# Substitutions in a minibinder against RbcX

The target is the chaperonin family protein RbcX from an unclassified Chamaesiphon, and the starting design is a 72-residue helical minibinder.

Target sequence: MDRKQIAKATTKVISSYLTYQAVQTVLAQLNETNPRLALWLRSFSGRSILQDGEVYLLALLTENQELAFRIMAVREYLVEEIMDDLPEMVFHDIKHKNSQHRKQQLEKLSQLSITEPNSNLEPLSE

Starting design: SMLIKRMLKELKKLIRKVAKSHPELAAYLQAIADMIEDEFESNPDEDDSELISILDVLISFAKRVIKEAANQ

Structure prediction before any mutation:
């Protein structure tokens, strides 16, 4: 019981750090390509490195699905490219959390498409 | 075990370095280190392998945070 709590606290802080770093990466990109969206994302996002990354991503999925998917992809990249000296446990944890977010969002949108078209998603900027 | 004590000492040194750039993160990591120490001392008969795995993750993470802060 307590050891499971310690492991969860450990993966939570690591995923929150990676999410924070991914948000900063996306903000830097948006400042060059879409400054108004960068201002919105800055305003939406907390300043704390400890903000729960999964709670943050669930909230962002409601407001802007494309930015949420982009941040999830960037935090996967950060695990693979920047944090390559971390144990396999962290790598699988991030991929699992992202997969769950994608699955749950797809199920939610599938339910919505019964009643209206899925046309309000914004495209990713390059 | 002596290994867990050594890993906790190493982690606490790294946390002090993290605190230079990320004081809130360092405080959170210290709380986890304290939880590990309390669990180890309260359950001396339990197998060490799970706590060793968690400590290895935390040490690797703290080292990476320090490295990334130095590259800013």
């Amino acid at each position: 019981m307590d050891r499971k709590q310690i492991a969860k606290a450990t993966t939570k802080v690591i995923s929150s750090y990676l999410t924070y770093q991914a948000v900063q990466t996306v903000l830097a990109q948006l400042n060059e390509t879409n400054p108004r969206l960068a201002l919105w994302l800055r305003s939406f996002s907390g300043r704390s490195i400890l903000q729960d990354g999964e709670v943050y991503l669930l909230a962002l999925l409601t407001e802007n699905q494309e930015l949420a998917f982009r941040i999830m992809a960037v935090r996967e990249y950060l695990v693979e490219e920047i944090m390559d000296d971390l144990p396999e446990m962290v790598f699988h944890d991030i991929k699992h959390k992202n997969s769950q977010h994608r699955k749950q969002q797809l199920e939610k949108l599938s339910q919505l498409s019964i009643t209206e078209p899925n046309s309000n998603l914004e495209p990713l900027s390059e | 075990s002596m290994l867990i004590k050594r890993m906790l000492k190493e982690l606490k040194k790294l946390i002090r370095k993290v605190a230079k750039s990320h004081p809130e993160l360092a405080a959170y990591l210290q709380a986890i280190a304290d939880m590990i120490e309390d669990e180890f001392e309260s359950n001396p008969d339990e197998d060490d392998s799970e706590l060793i795995s968690i400590l290895d993750v935390l040490i690797s993470f703290a080292k990476r945070v320090i490295k990334e802060a130095a590259n800013q």

Every structure and effect described here comes from computational prediction rather than measurement.

The binder sits on the target through its second and third helices. Binder I32, M35, I36, I54 and L58 cover the stretch from target I6 to T10, while binder F61 lies against target I14, Y17 and M83. At one end, binder E39 and E46 form salt bridges with target R3. At the other, binder R64 and E68 meet target I82. Each mutant is compared with its parent, the best design so far.

## E68Q

The predicted affinity of the E68Q mutant comes out even with the parent's. In helix 3, glutamate rests on target I82, whereas glutamine hydrogen-bonds to target Y17. The charge seems dispensable, and the new bond brings no evident gain. The parent stays.

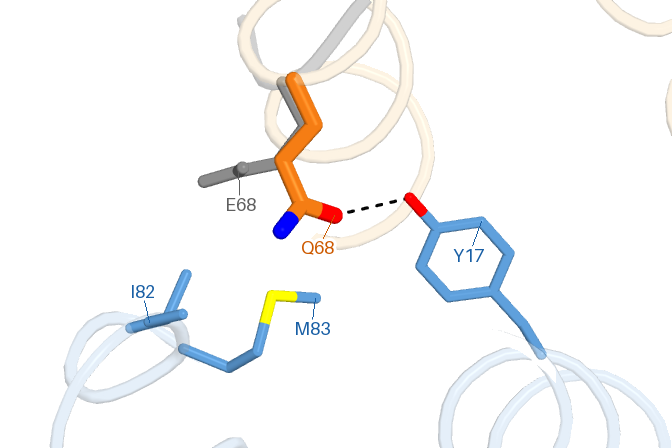
E68Q near target Y17, I82 and M83, with the old side chain gray, the new one orange and target residues blue. The close-ups each come from a single predicted structure, whose polar contacts are dashed; the text goes by what most predictions agree on, which may be fewer bonds.

## L51Y/F61W/R64G

With L51Y/F61W/R64G, predicted binding deteriorates sharply, and the mutant is discarded. Binder Y51 still meets target R3, and the larger W61 adds target V13 and L86 to the phenylalanine's partners. G64 loses the arginine's packing and its hydrogen bond to the backbone of target I82, while binder E39 loses its salt bridge. Crowding by tryptophan or glycine's weak helix propensity could be responsible, but their effects cannot be separated.

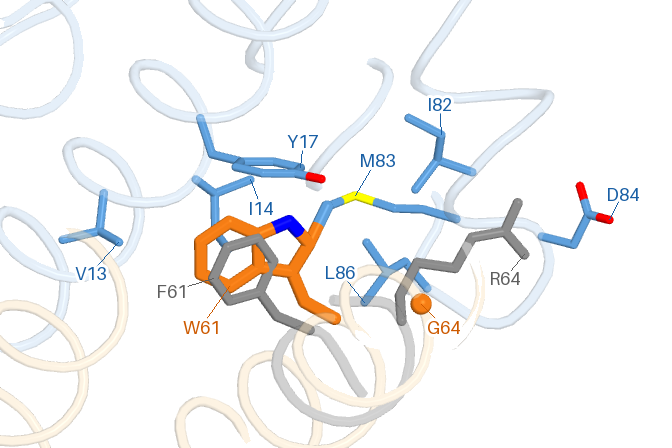
F61W and R64G with target V13, I14, Y17, I82, M83 and L86.

## L25G/L51M/V57L

The binder with L25G/L51M/V57L is predicted to match the parent. Glycine in helix 2 gives up contact with target I49. In helix 3, M51 reaches target I6 as well as R3, and L57 extends beyond target P87 to T10, I14, L86 and V90. Added nonpolar packing may offset the loss at 25, and the parent is retained.

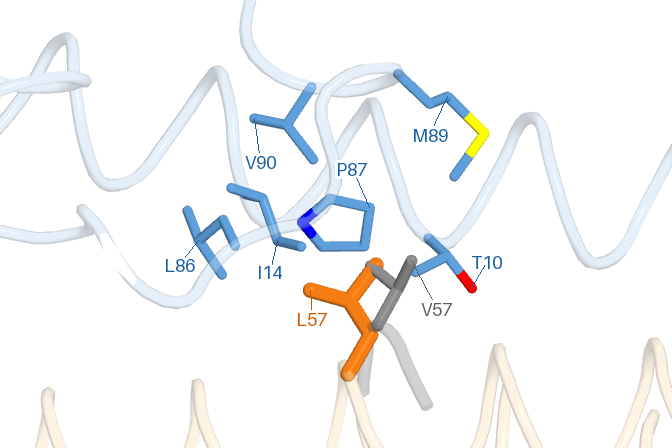
V57L among target T10, I14, L86, P87 and V90.

## L25I/E46K/V65A

With L25I/E46K/V65A, the modelled binder appears to hold the target just as tightly. Binder I25 shifts from target I49 to V13 and L50, and A65 still reaches target Y17. In the binder's loop, K46 replaces a salt bridge with a positive charge beside target R3. That this is tolerated suggests the bridge contributes little. The parent is unchanged.

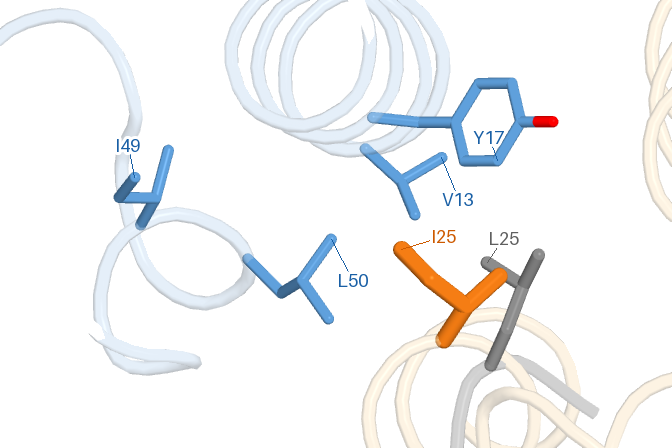
L25I with target V13, Y17, I49 and L50.

## E50G/L58R/E68Q

The computed outcome for E50G/L58R/E68Q is strongly negative for binding, and the mutant is dropped. The model cannot place it reliably, so its contacts are unknown. In the parent, binder E50 lies against target R3 and binder L58 against target T10. Since E68Q alone is neutral, suspicion falls on burying a charge at 58 or loosening helix 3 with glycine.

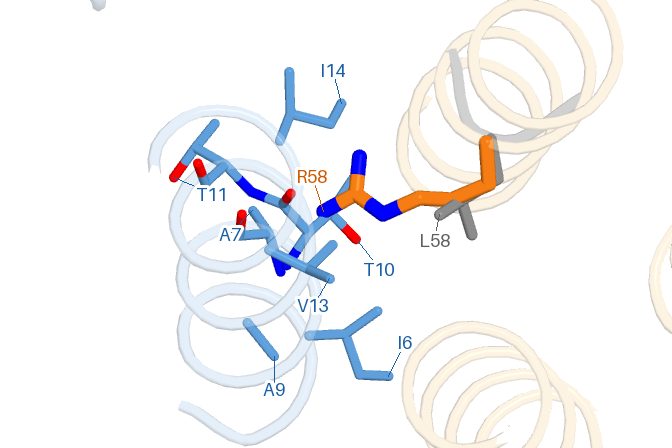
L58R laid onto the parent's pose, near target A7, T10, V13 and I14.

## Y28F/N43W/F61I

After Y28F/N43W/F61I, the binder is expected to lose affinity, so the parent stays. Binder F28 keeps target V13 but exchanges L50 for Q51. At loop position 43, asparagine grazes target R3 and tryptophan finds no stable partner. Binder I61 retains the phenylalanine's partners, though a smaller, branched side chain may fill the space less well. The contacts around target R3 also rearrange, leaving the cause uncertain.

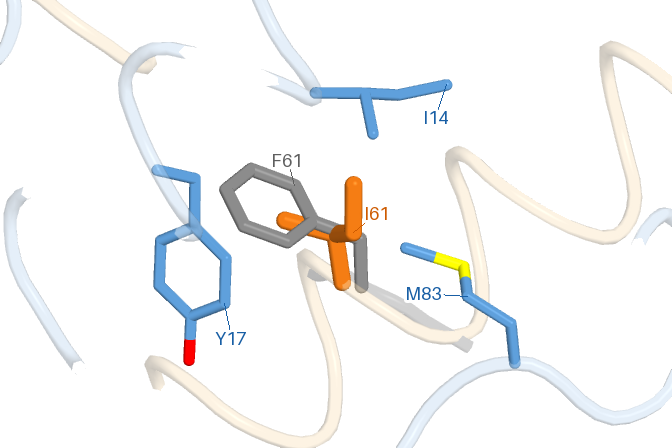
F61I with target I14, Y17 and M83, the parent laid onto the new pose.

## R64I

The predicted affinity of the R64I mutant comes out ahead, making it the new parent. Arginine hydrogen-bonds to the backbone of target I82 and lies against I82 and M83. Isoleucine gives up that bond and settles on target M83 and L86. This largely nonpolar patch plausibly suits a compact, uncharged residue better than a long, charged one.

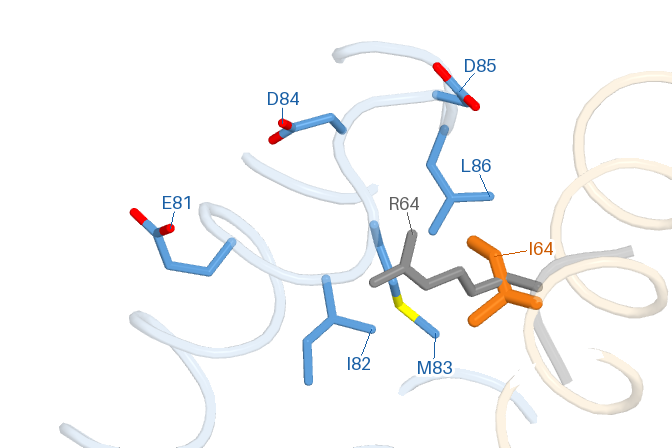
R64I beside target I82, M83, D85 and L86.

## Q30E/A31K/M35D

With Q30E/A31K/M35D, predicted binding improves, and all three helix 2 substitutions are carried forward. Position 30 stays clear of the target, K31 just brushes target M1, and D35 adds target M1 to the methionine's contact with I6. Aspartate may suit the target's positively charged amino terminus. However, binder L25 and Y28 also change partners, and no one substitution can be credited.

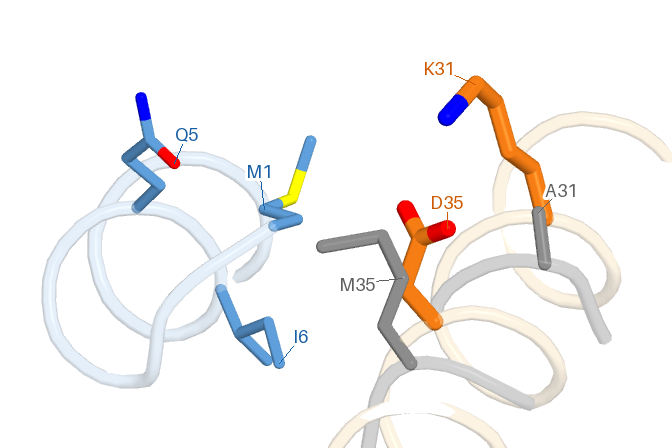
M35D and A31K near target M1, Q5 and I6.

## I36L/D48Y/F61Y

The binder with I36L/D48Y/F61Y is predicted to underperform the parent badly and is set aside. Binder L36 keeps target I6, and Y48 skims target R3, where aspartate has no consistent contact. Binder Y61 gains target V13 but loses M83, and binder E24 loses its hydrogen bond to target S48. A hydroxyl in the nonpolar surroundings of 61 is a plausible cost, although it is not tested alone.

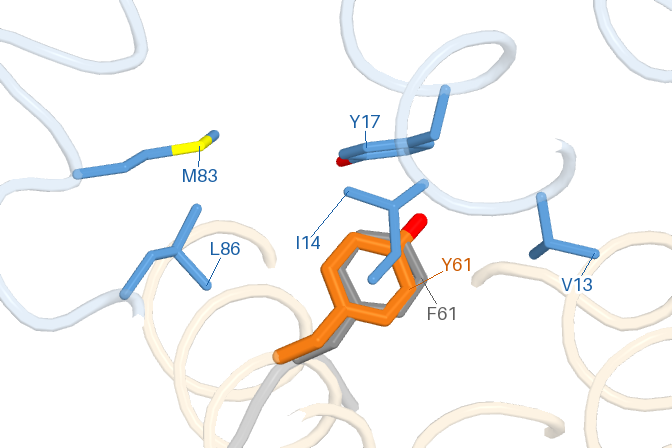
F61Y among target V13, I14, Y17, M83 and L86.

## I32V/V57T/S60K

With I32V/V57T/S60K, the modelled binder appears to hold the target more tightly, and it becomes the parent. Binder V32 keeps target A9 but releases V13, T57 stays on target P87, and binder L25 gains target L50. Like the serine before it, K60 only grazes target D85 and L86. Lysine might feel a loose attraction to that aspartate, but the contacts do not clearly explain the gain.

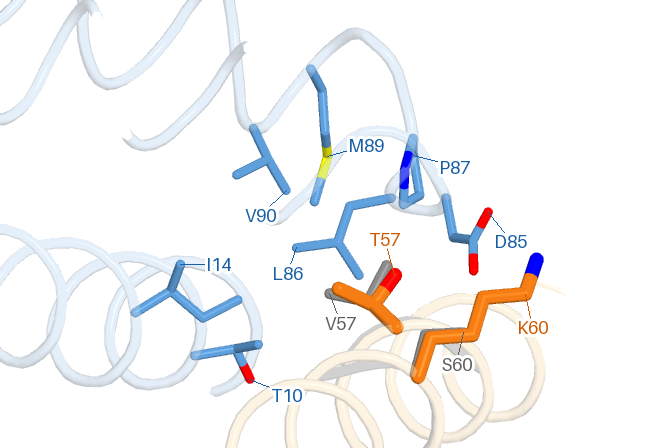
V57T and S60K near target D85, L86, P87 and V90.

## E39Y/E50Q/E68I

The computed outcome for E39Y/E50Q/E68I is flat for binding, so the parent remains. Binder Y39 trades the salt bridge to target R3 for a hydrogen bond, Q50 also hydrogen-bonds to R3, and I68 moves from target I82 to Y17. Binder D48 takes over from E46 in pairing with the arginine, which seems to accept several polar arrangements.

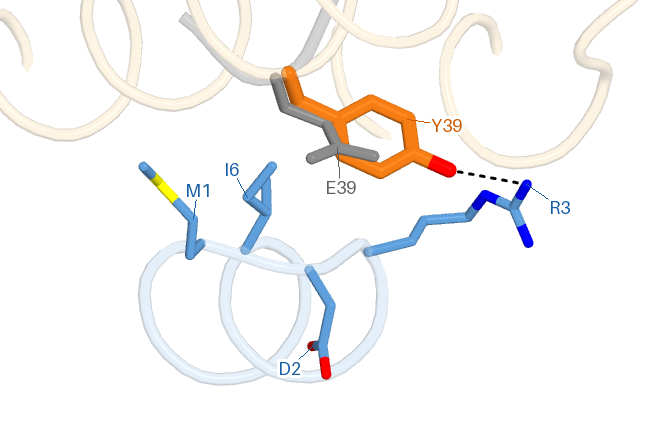
E39Y with target M1, D2, R3 and I6.

## E24Q

After E24Q, the binder is expected to show parity in affinity with the parent, which is kept. Glutamine in helix 2 still rests on target L50 but lacks glutamate's hydrogen bond to target S48. That peripheral bond probably adds little, since water can satisfy the same groups.

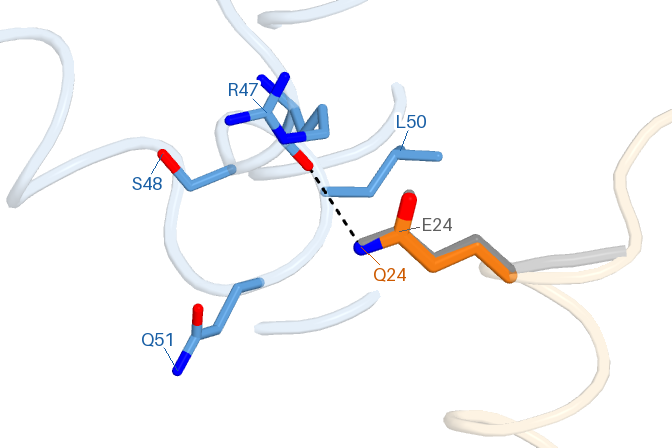
E24Q near target S48, L50 and Q51.

## E46W

The predicted affinity of the E46W mutant comes out level with the parent's, and it is not adopted. Glutamate lies against target R3 and forms a salt bridge, whereas tryptophan has no lasting target contact. As with E46K, this loop interaction appears expendable.

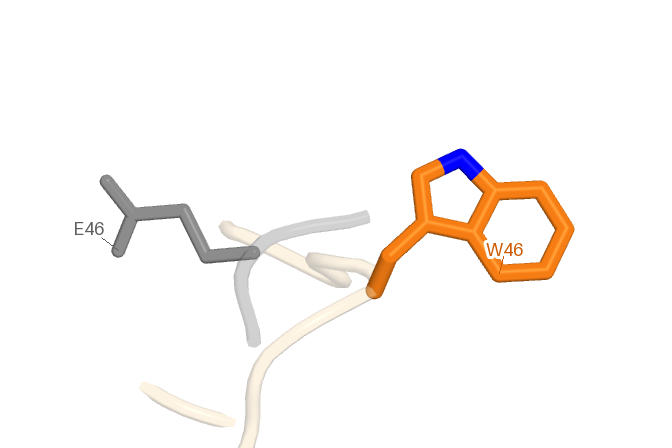
E46W, with the parent laid onto the new pose and no target residue close enough to draw.

## L25M/I36V/E39R

With L25M/I36V/E39R, predicted binding persists unchanged, and the parent stays. Binder M25 adds target V13 to Y17 and L50, while the shorter V36 nearly loses target I6. Binder R39 keeps target I6 but brings a like charge close to target R3. A new salt bridge from binder E50 may compensate.

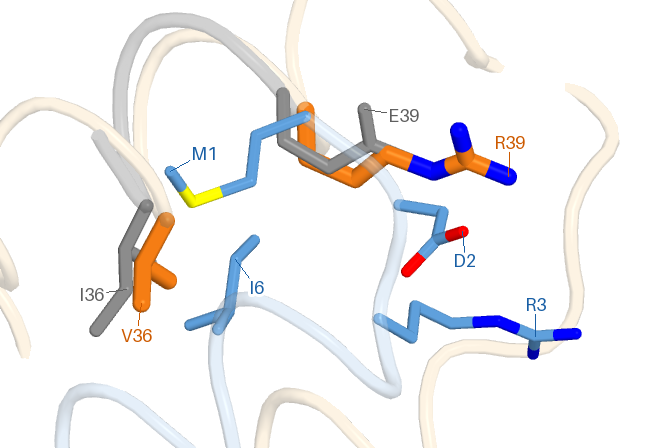
E39R and I36V near target D2, R3 and I6.

## N43Q/D48E/I64S

The binder with N43Q/D48E/I64S is predicted to match the parent and is not carried forward. Binder Q43 preserves a backbone hydrogen bond to target R3, and E48 remains marginal. S64 gives up most of the packing on target M83 and L86, although binder F61 now reaches L86. The benefit of R64I may therefore owe as much to removing arginine as to adding isoleucine.

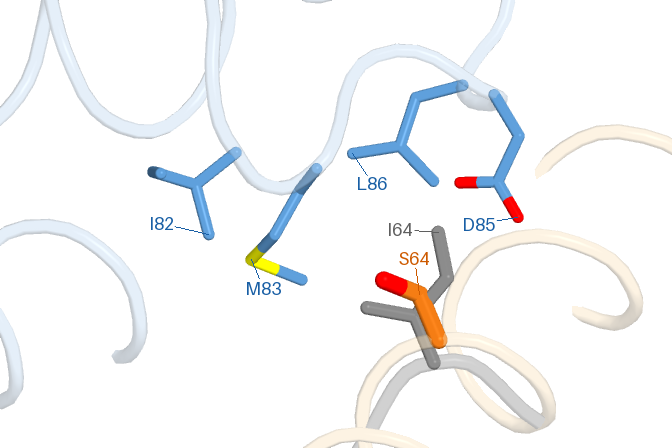
I64S beside target I82, M83, D85 and L86.

## N43Y

With N43Y, the modelled binder appears to hold the target as tightly as the parent, which is retained. The loop loses its backbone hydrogen bond to target R3, and tyrosine makes only glancing contact there. Neither interaction seems to matter much.

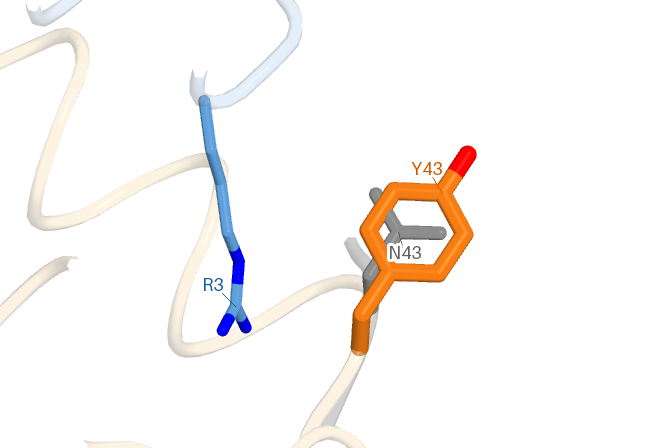
N43Y next to target R3.

## E68I

The computed outcome for E68I is neutral for binding, leaving the parent in place. Isoleucine leans on target Y17 instead of I82. Charged, polar and nonpolar residues all fare alike here, as might be expected at the edge of an interface.

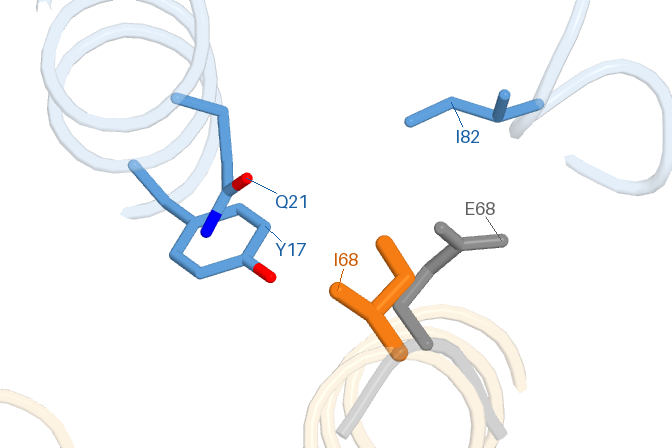
E68I with target Y17, Q21 and I82.

## The resulting design

The best design carries Q30E/A31K/I32V/M35D/V57T/S60K/R64I. It is predicted to bind far better than the start, with a confidently modelled interface.

Final design: SMLIKRMLKELKKLIRKVAKSHPELAAYLEKVADDIEDEFESNPDEDDSELISILDTLIKFAKIVIKEAANQ

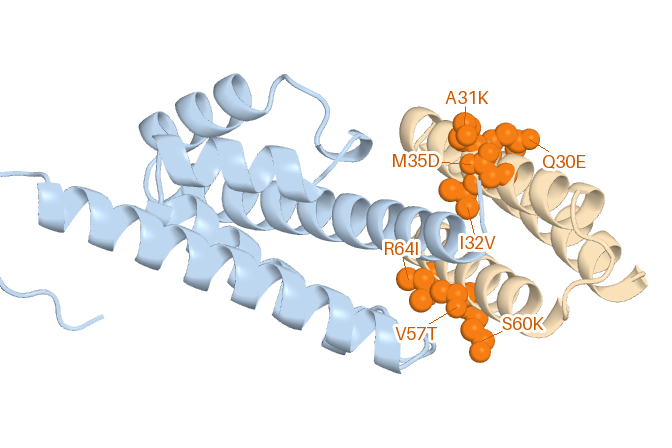
The final complex, with the target pale blue, the binder pale orange and side chains that differ from the start as orange spheres.

## What the target wants

The predictions favor a mostly nonpolar face along helices 2 and 3. Binder V32, I36, I54 and L58 cover the stretch from target I6 to T10, and binder L25 and Y28 meet target L50. Binder F61 lies against target I14, Y17 and M83. Phenylalanine is the safest choice there, as every replacement appears in a mutant with weaker predicted binding, though always alongside other substitutions.

At binder position 64, isoleucine is favored over arginine, and serine seems tolerable. E30/K31/D35 and V32/T57/K60 are supported only as groups. Target R3 accommodates varied polar partners, with no single salt bridge appearing essential, and binder positions 24, 43, 46 and 68 are permissive. A charge at 58 and glycine at 50 or 64 are best avoided, although that evidence also comes from combined substitutions.